Client: My target is a PAS domain-containing protein from Fluviispira sanaruensis: MMDIIMILSNINNYFDFKEIHTLCPFGQNDMFSIVNILSEVLFASEGLKNFLGITDEEIIGKSSYDFTLQVENHEISETHGKLITEIGIVTKIKFRLIHKSGELFWVESTAKSFTQKNSEDTMFFCLMKQIHCF

The starting nanobody is: QVQLQESGGGLVQAGGSLRLSCAASGRTFSRYGMGWFRQAPGKEREFVAAVFSPLGFSYNADSVKGRFTISRDNAKNTVSLQMNSLKPEDTAVYYCAAATTRRPVRELFDYWGQGTQVTVSS

The predicted pose of the binder on its target:
Amino acid sequence: MMDIIMILSNINNYFDFKEIHTLCPFGQNDMFSIVNILSEVLFASEGLKNFLGITDEEIIGKSSYDFTLQVENHEISETHGKLITEIGIVTKIKFRLIHKSGELFWVESTAKSFTQKNSEDTMFFCLMKQIHCF
Amino acid sequence: QVQLQESGGGLVQAGGSLRLSCAASGRTFSRYGMGWFRQAPGKEREFVAAVFSPLGFSYNADSVKGRFTISRDNAKNTVSLQMNSLKPEDTAVYYCAAATTRRPVRELFDYWGQGTQVTVSS
Repeated sequence: MMDIIMILSNINNYFDFKEIHTLCPFGQNDMFSIVNILSEVLFASEGLKNFLGITDEEIIGKSSYDFTLQVENHEISETHGKLITEIGIVTKIKFRLIHKSGELFWVESTAKSFTQKNSEDTMFFCLMKQIHCF
Repeated sequence: QVQLQESGGGLVQAGGSLRLSCAASGRTFSRYGMGWFRQAPGKEREFVAAVFSPLGFSYNADSVKGRFTISRDNAKNTVSLQMNSLKPEDTAVYYCAAATTRRPVRELFDYWGQGTQVTVSS
């Protein structure tokens, strides 16, 4: 099972997110994103973009809430709040992502806040896997 | 580069309500996460509520969930805390705070108001 804490210790060494996939033991299908505290997307993995049928131009700089089902956004925002107010925790939450076609997919997101070493910016790392909620 | 001024504190009976307001001066208010903290005498400052999303989604501490509501008005550069069903243990100095994306997580809230006293009598 992936250890998000171990992954983040490696990510802090990068100035440029384009190199994240070379450091982390992620496959081409692994789905993750990095967002700032305002939920603006700073990075989206190839796996996530393929899963949603989108490009960097369509997701980078956008609100992450553009890609989640609105009814669940309150719960998502609460987990982001906990990541800032309860320093050091890892959160897990289930919600639906919206594909470019409009189709909905359940995911489980595991997230942690981190401070990027060189910029000092606080960000959220969000690792997602598709699930089937019945 | 943001200055924060709280208002609306005072004395209120248990079960009553107060609305705190925080006026922010400065440009780019929408680029800040906004929050309320409180500190009772002899205790450490504690988190009360925050709103980070420009869409107004919020997070409340468990101790105030269901009783307090944080809201922000980006056009007026204000953040408010509606406090209902107040209890004596809510007595504290309440501080408005602002967070930027440019800070380490342990120092995320780096702009603070002067505080406003809330006293809840039994």

Where does it sit?

Consultant: Against the target's helical residues from Tyr65 to Thr85, with nearby strands and loops supplying Ile37, Ile87 and Thr122. Numbering is sequential along each chain, rather than by an antibody scheme. All structures and binding effects here are predictions from modelled interfaces, not measurements.

Client: The first candidate changes the nanobody's CDR1, Arg31→Met. The arginine forms a salt bridge with target Glu40.

Consultant: The predicted effect is negative, and no reliable pose emerges. Methionine cannot pair with the acid, which may explain it. The starting design stays.

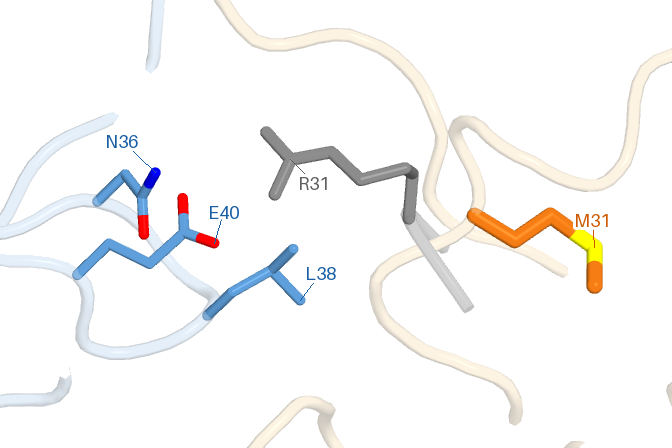
Arg31→Met overlaid on the earlier pose near target Asn36, Leu38 and Glu40, with the old side chain gray, the new orange and the target blue. Dashes in these pictures mark polar contacts in a single prediction; the text follows the consensus of the predictions, so the two can differ.

Client: What about Phe52→Leu in CDR2? The ring rests on target Ile37 and Ile84.

Consultant: That brings a large predicted gain, giving the best design so far. Leucine keeps only Ile84, but binder Phe109 now reaches that residue too, and binder Pro54 and Thr101 meet target Leu38. Although Thr101 loses its contacts with target Ile37 and Thr122, the smaller side chain probably lets the loops settle better.

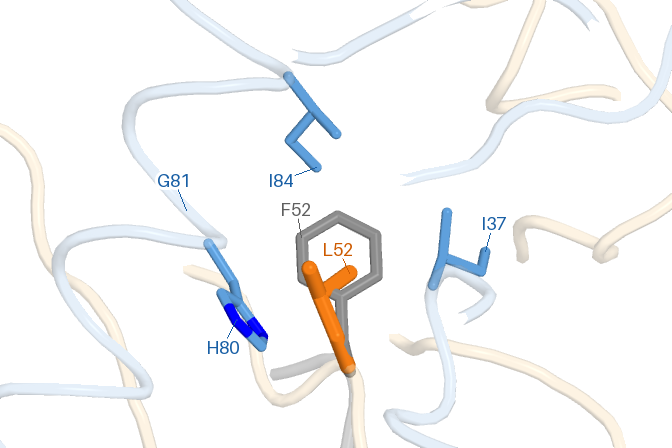
Phe52→Leu with target Ile37, His80, Gly81 and Ile84.

Client: Building on that, Phe57→Thr with Leu108→Met? Phe57 lies against target Tyr65 and Asn73; Leu108, in CDR3, against target Ile37, Ile84 and Thr122.

Consultant: Predicted binding is much weaker, with no dependable pose. Losing either the broad ring or the branched leucine could spoil the packing; the pair cannot tell us which.

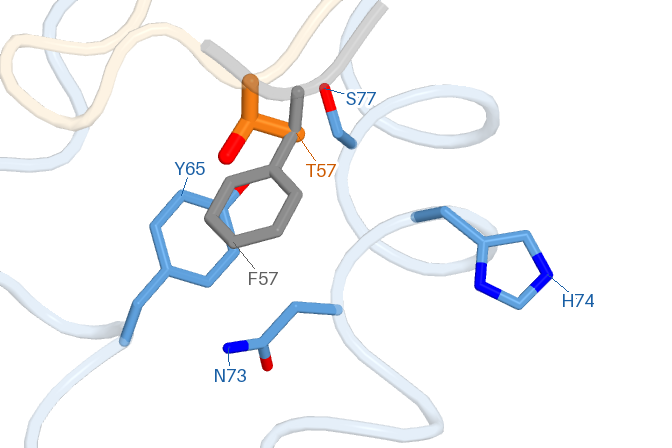
Phe57→Thr with target Tyr65, Asn73, His74 and Ser77.

Client: And Val105→Ile in CDR3? Valine touches target Ile84, Ile87 and Thr122, with a backbone hydrogen bond to Thr122.

Consultant: Predicted affinity rises, so this becomes the best design so far. Isoleucine keeps the same partners, while binder Pro54 eases off target Leu38. The extra carbon plausibly fills this hydrophobic patch more snugly.

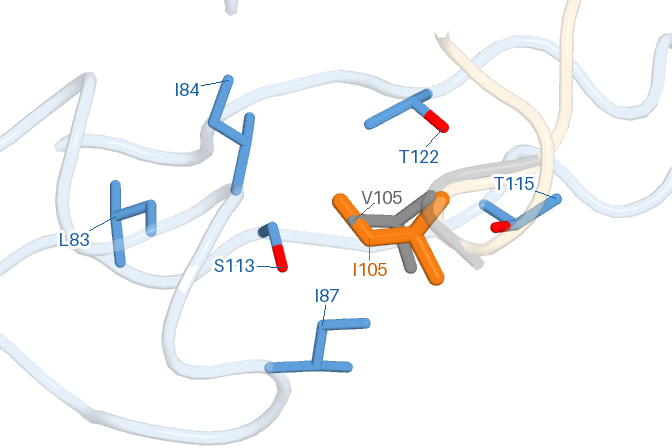
Val105→Ile with target Ile84, Ile87 and Thr122.

Client: How does Ser53→Trp fare? That CDR2 serine sits against target Tyr65.

Consultant: It is predicted to be very damaging, and the binder's placement becomes uncertain. There may be too little room for an indole ring.

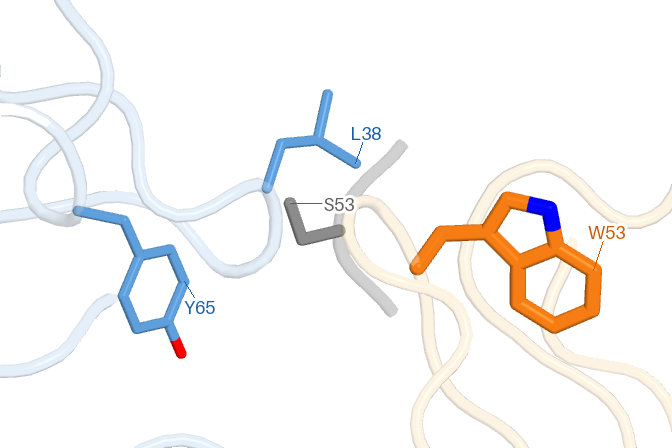
Ser53→Trp with target Leu38 and Tyr65.

Client: What of Leu52→Trp, where leucine contacts target Ile84?

Consultant: A large predicted loss follows. Tryptophan still touches Ile84, but binder Ser53 leaves target Tyr65, Tyr59 loses its hydrogen bond to target Thr85, and Arg102 its salt bridge to target Asp121. As with phenylalanine, the bulk seems to displace neighbours.

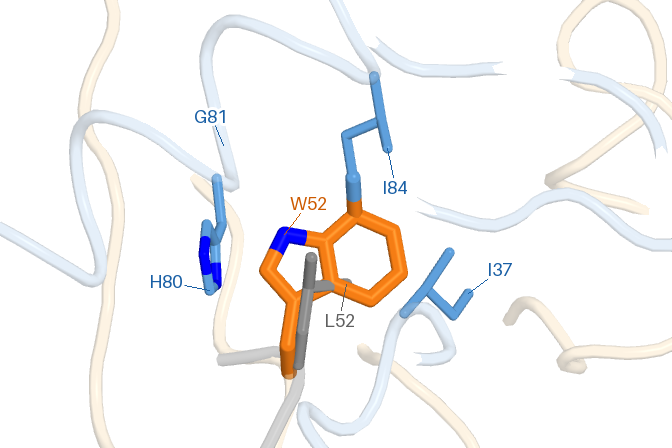
Leu52→Trp with target Ile37, His80, Gly81 and Ile84.

Client: Consider Pro54→Tyr with Ser58→Tyr, both in CDR2. Proline grazes target Leu38, and the serine's backbone hydrogen-bonds to target Ser77.

Consultant: Predicted affinity falls sharply. Tyr54 finds no lasting partner, while Tyr58 keeps the backbone bond and adds target His74. The bonds to target Thr85 and Asp121 disappear, as does binder Leu108's contact with target Thr122. Either ring might be shifting the binder.

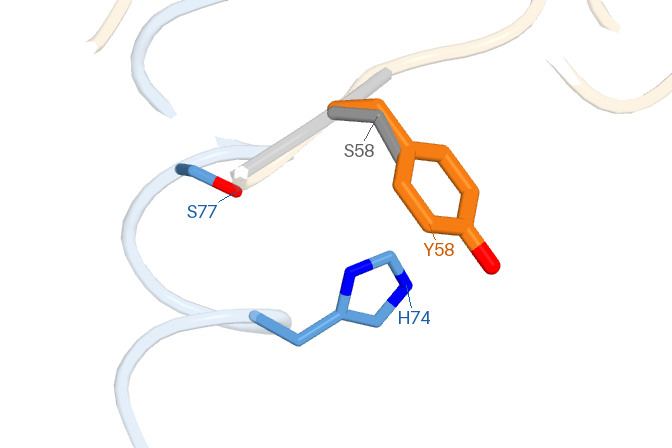
Ser58→Tyr with target His74 and Ser77.

Client: Suppose Leu52→Asp replaces the leucine lying on target Ile84?

Consultant: The predicted effect is strongly negative, without a trustworthy pose. Burying a charge against a hydrocarbon side chain is probably too costly.

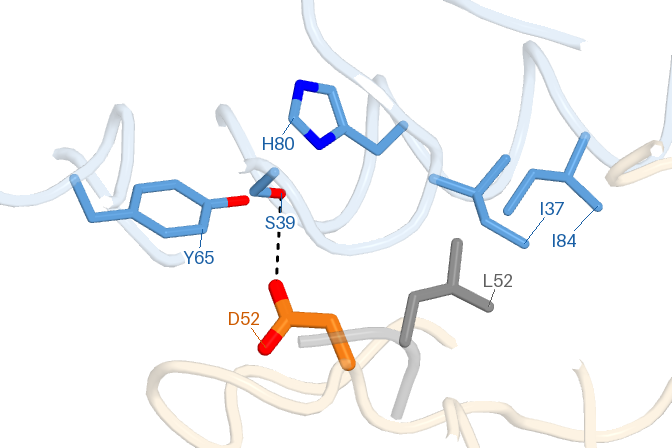
Leu52→Asp with target Ile37, Tyr65, His80 and Ile84.

Client: How about Phe57→Gly with Ile105→Pro? Phe57 covers target Tyr65 and Asn73; Ile105 meets target Ile84, Ile87 and Thr122.

Consultant: The pair is predicted to be highly damaging, and the model cannot place the binder with confidence. Glycine removes a packing surface, while proline constrains the loop and lacks a backbone NH. Either could be responsible.

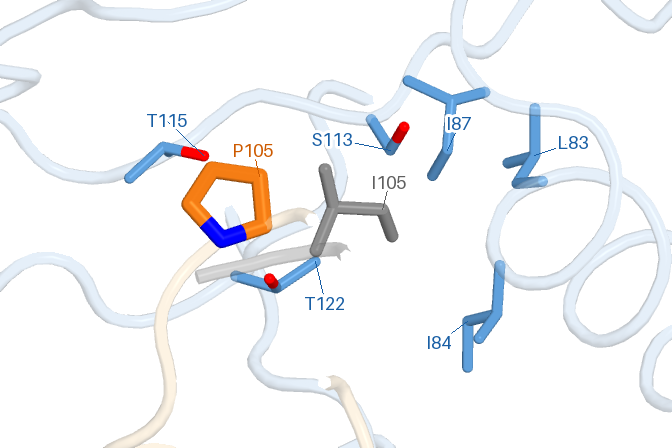
Ile105→Pro with target Ile84, Ile87 and Thr122.

Client: And Ser58→Arg, at the residue whose backbone bonds to target Ser77?

Consultant: Predicted binding is far weaker, and the pose is unresolved. A long, charged side chain may fit poorly so close to the helix.

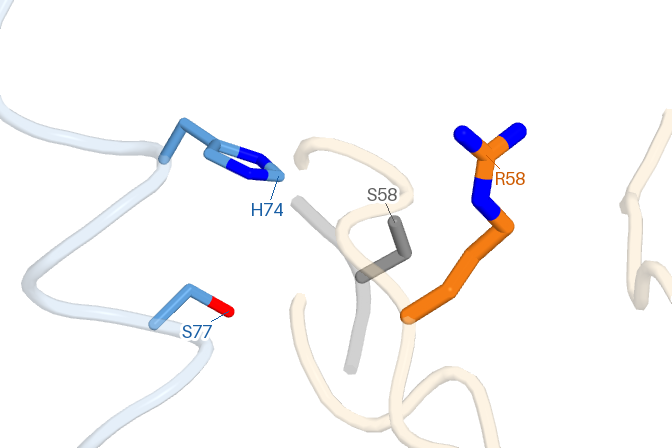
Ser58→Arg with target His74 and Ser77.

Client: What if Ser58→Arg accompanies Leu52→Ser? Those positions contact target Ser77 and Ile84, respectively.

Consultant: There is a heavy predicted loss and no convincing pose. Serine likely offers Ile84 too little hydrophobic surface, but Arg58 is very unfavorable alone, so serine's share is unknown.

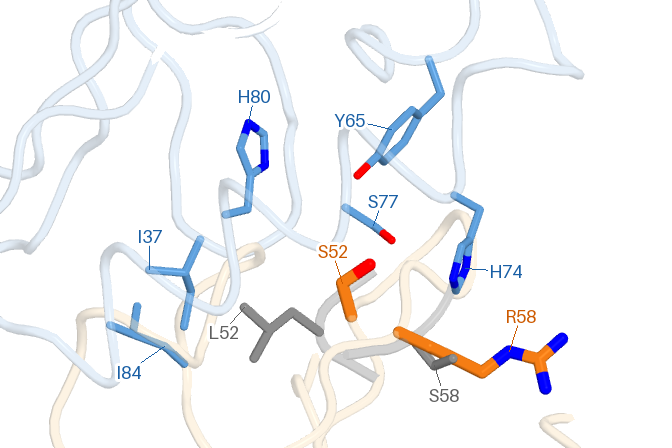
Ser58→Arg and Leu52→Ser overlaid on the earlier pose near target His74, Ser77, His80 and Ile84.

Client: Now Leu55→Lys in CDR2 with Asp110→Lys in CDR3. Leucine leans on target Tyr65; the aspartate has no consistent target contact.

Consultant: Together they are predicted to be advantageous, and both enter the best design so far. Lys55 keeps Tyr65, adds target Ser63 and forms a salt bridge with target Asp66, while binder Ser53 gains a hydrogen bond to the backbone of target Leu38. Lysine's ability both to pack and to pair charges is an appealing explanation. Lys110 has no regular partner, but could contribute through overall charge.

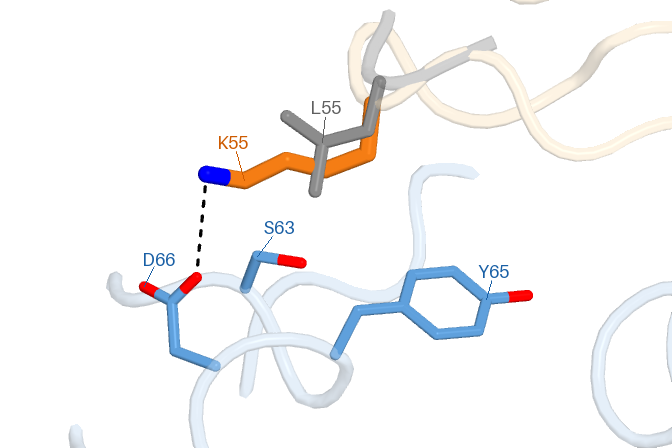
Leu55→Lys with target Ser63, Tyr65 and Asp66.

Client: From there, Ser53→Arg? The serine has that bond to target Leu38 and touches target Tyr65.

Consultant: Predicted affinity drops steeply. Arginine rests on Leu38 without the hydrogen bond, binder Leu52 leaves target Ile84, and Lys55 leaves target Ser63 and Tyr65. Together with the tryptophan result, this suggests a tight space.

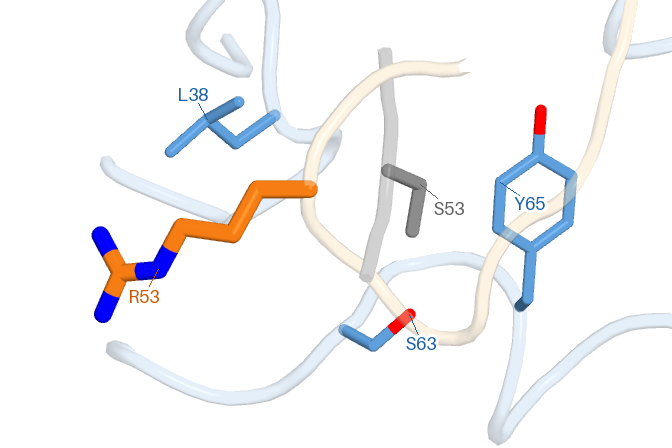
Ser53→Arg with target Leu38, Ser63 and Tyr65.

Client: What does Pro104→Ser do in CDR3? Proline only brushes target Glu120 and Thr122.

Consultant: Predicted binding is weaker. Serine makes a backbone-to-backbone hydrogen bond with Glu120, but binder Phe57 loses target Tyr65 and takes over the bond to target Ser77 from Ser58. Proline's stiffness may help hold the binder in position.

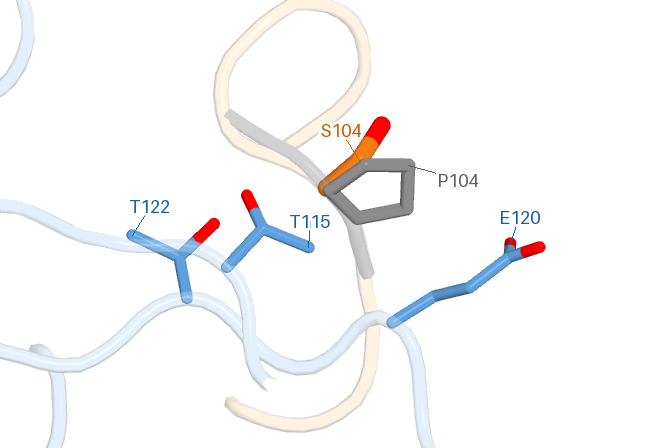
Pro104→Ser with target Thr115, Glu120 and Thr122.

Client: And next door, Arg103→Phe? The arginine hydrogen-bonds through its backbone to target Thr122.

Consultant: The predicted loss is large. Those bonds survive and no contact disappears, so the contacts don't explain it. Positive charge might matter near the target's acidic Glu120 and Asp121.

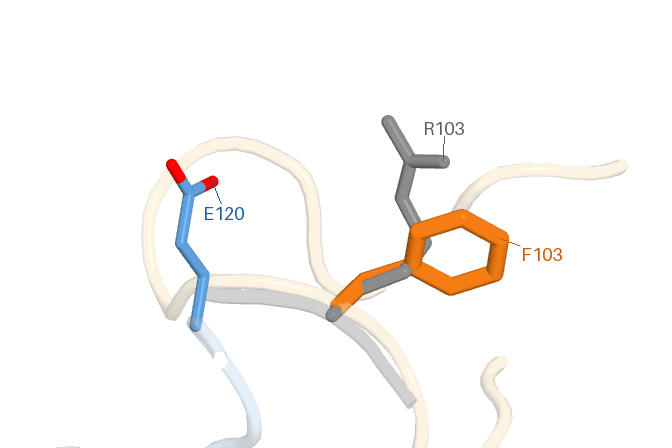
Arg103→Phe with target Glu120.

Client: How about Thr101→Lys, also in CDR3? Threonine nestles against target Asn36 and Leu38.

Consultant: Its predicted effect is negative. Lysine keeps Asn36 and gains a salt bridge with target Glu40, but gives up Leu38. An exposed charge pair may be worth less than threonine's compact fit.

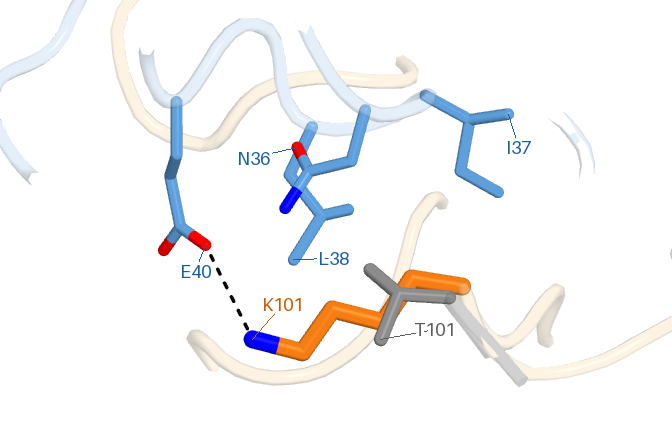
Thr101→Lys with target Asn36, Ile37, Leu38 and Glu40.

Client: Take Arg106→Phe with Leu108→Val. Arginine lies along target Ile87; leucine spans target Ile37, Ile84 and Thr122.

Consultant: Predicted binding weakens greatly. Phe106 retains Ile87, but Val108 reaches only Thr122, and binder Lys55 and Phe57 both lose target Tyr65. Valine may be too short, though the missing arginine could matter too.

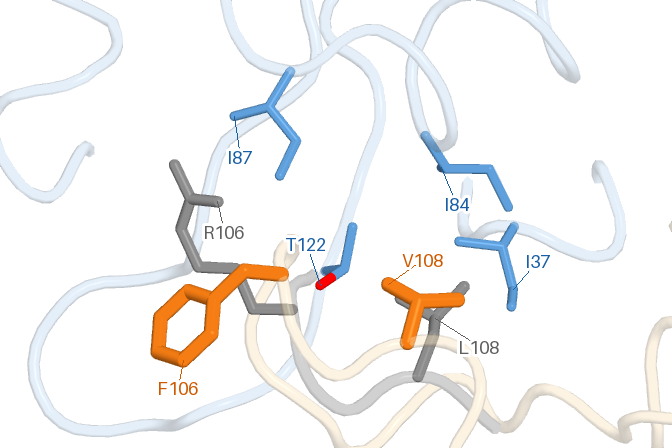
Arg106→Phe and Leu108→Val with target Ile37, Ile84, Ile87 and Thr122.

Client: And Tyr32→Trp in CDR1 with Phe57→Tyr? Tyr32 skims target Leu38, and Phe57 contacts target Tyr65 and Asn73.

Consultant: The pair is predicted to be tolerated, with essentially no difference, so it isn't kept. Trp32 still skims Leu38, while Tyr57 preserves the packing and adds a hydrogen bond to Asn73. That bond may merely replace one with water.

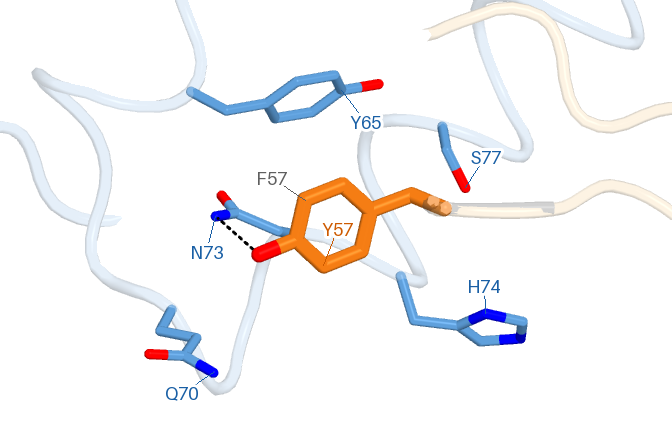
Phe57→Tyr with target Tyr65, Gln70, Asn73, His74 and Ser77.

Client: Which design is best overall?

Consultant: The one carrying Phe52→Leu, Val105→Ile, Leu55→Lys and Asp110→Lys. Its predicted binding is far stronger than the start's, and its interface is confidently modelled: QVQLQESGGGLVQAGGSLRLSCAASGRTFSRYGMGWFRQAPGKEREFVAAVLSPKGFSYNADSVKGRFTISRDNAKNTVSLQMNSLKPEDTAVYYCAAATTRRPIRELFKYWGQGTQVTVSS

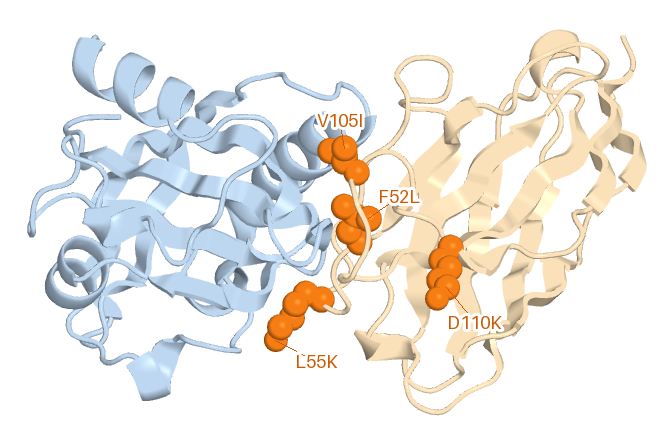
The final complex, with the target pale blue, the binder pale orange and the changed side chains as orange spheres.

Client: So what does this target want from a binder?

Consultant: The predictions favor well-fitted hydrophobic side chains around target Ile37, Ile84 and Ile87: leucine at binder position 52 and isoleucine at 105, supported by Leu108 and Phe109. Along the target's helices, they favor keeping Tyr59 and probably an aromatic ring at 57, although that position only changes in pairs. Lys55 suits target Tyr65 and Asp66, but shares its predicted gain with Lys110.

They also favor small serines at binder positions 53 and 58, compact Thr101, rigid Pro104 and arginines at 31 and 103, with CDR3's backbone bonded to target Thr122. The things to avoid are aromatic bulk or negative charge at 52, large side chains at 53 and 58, and trading existing packing for a single new hydrogen bond or salt bridge.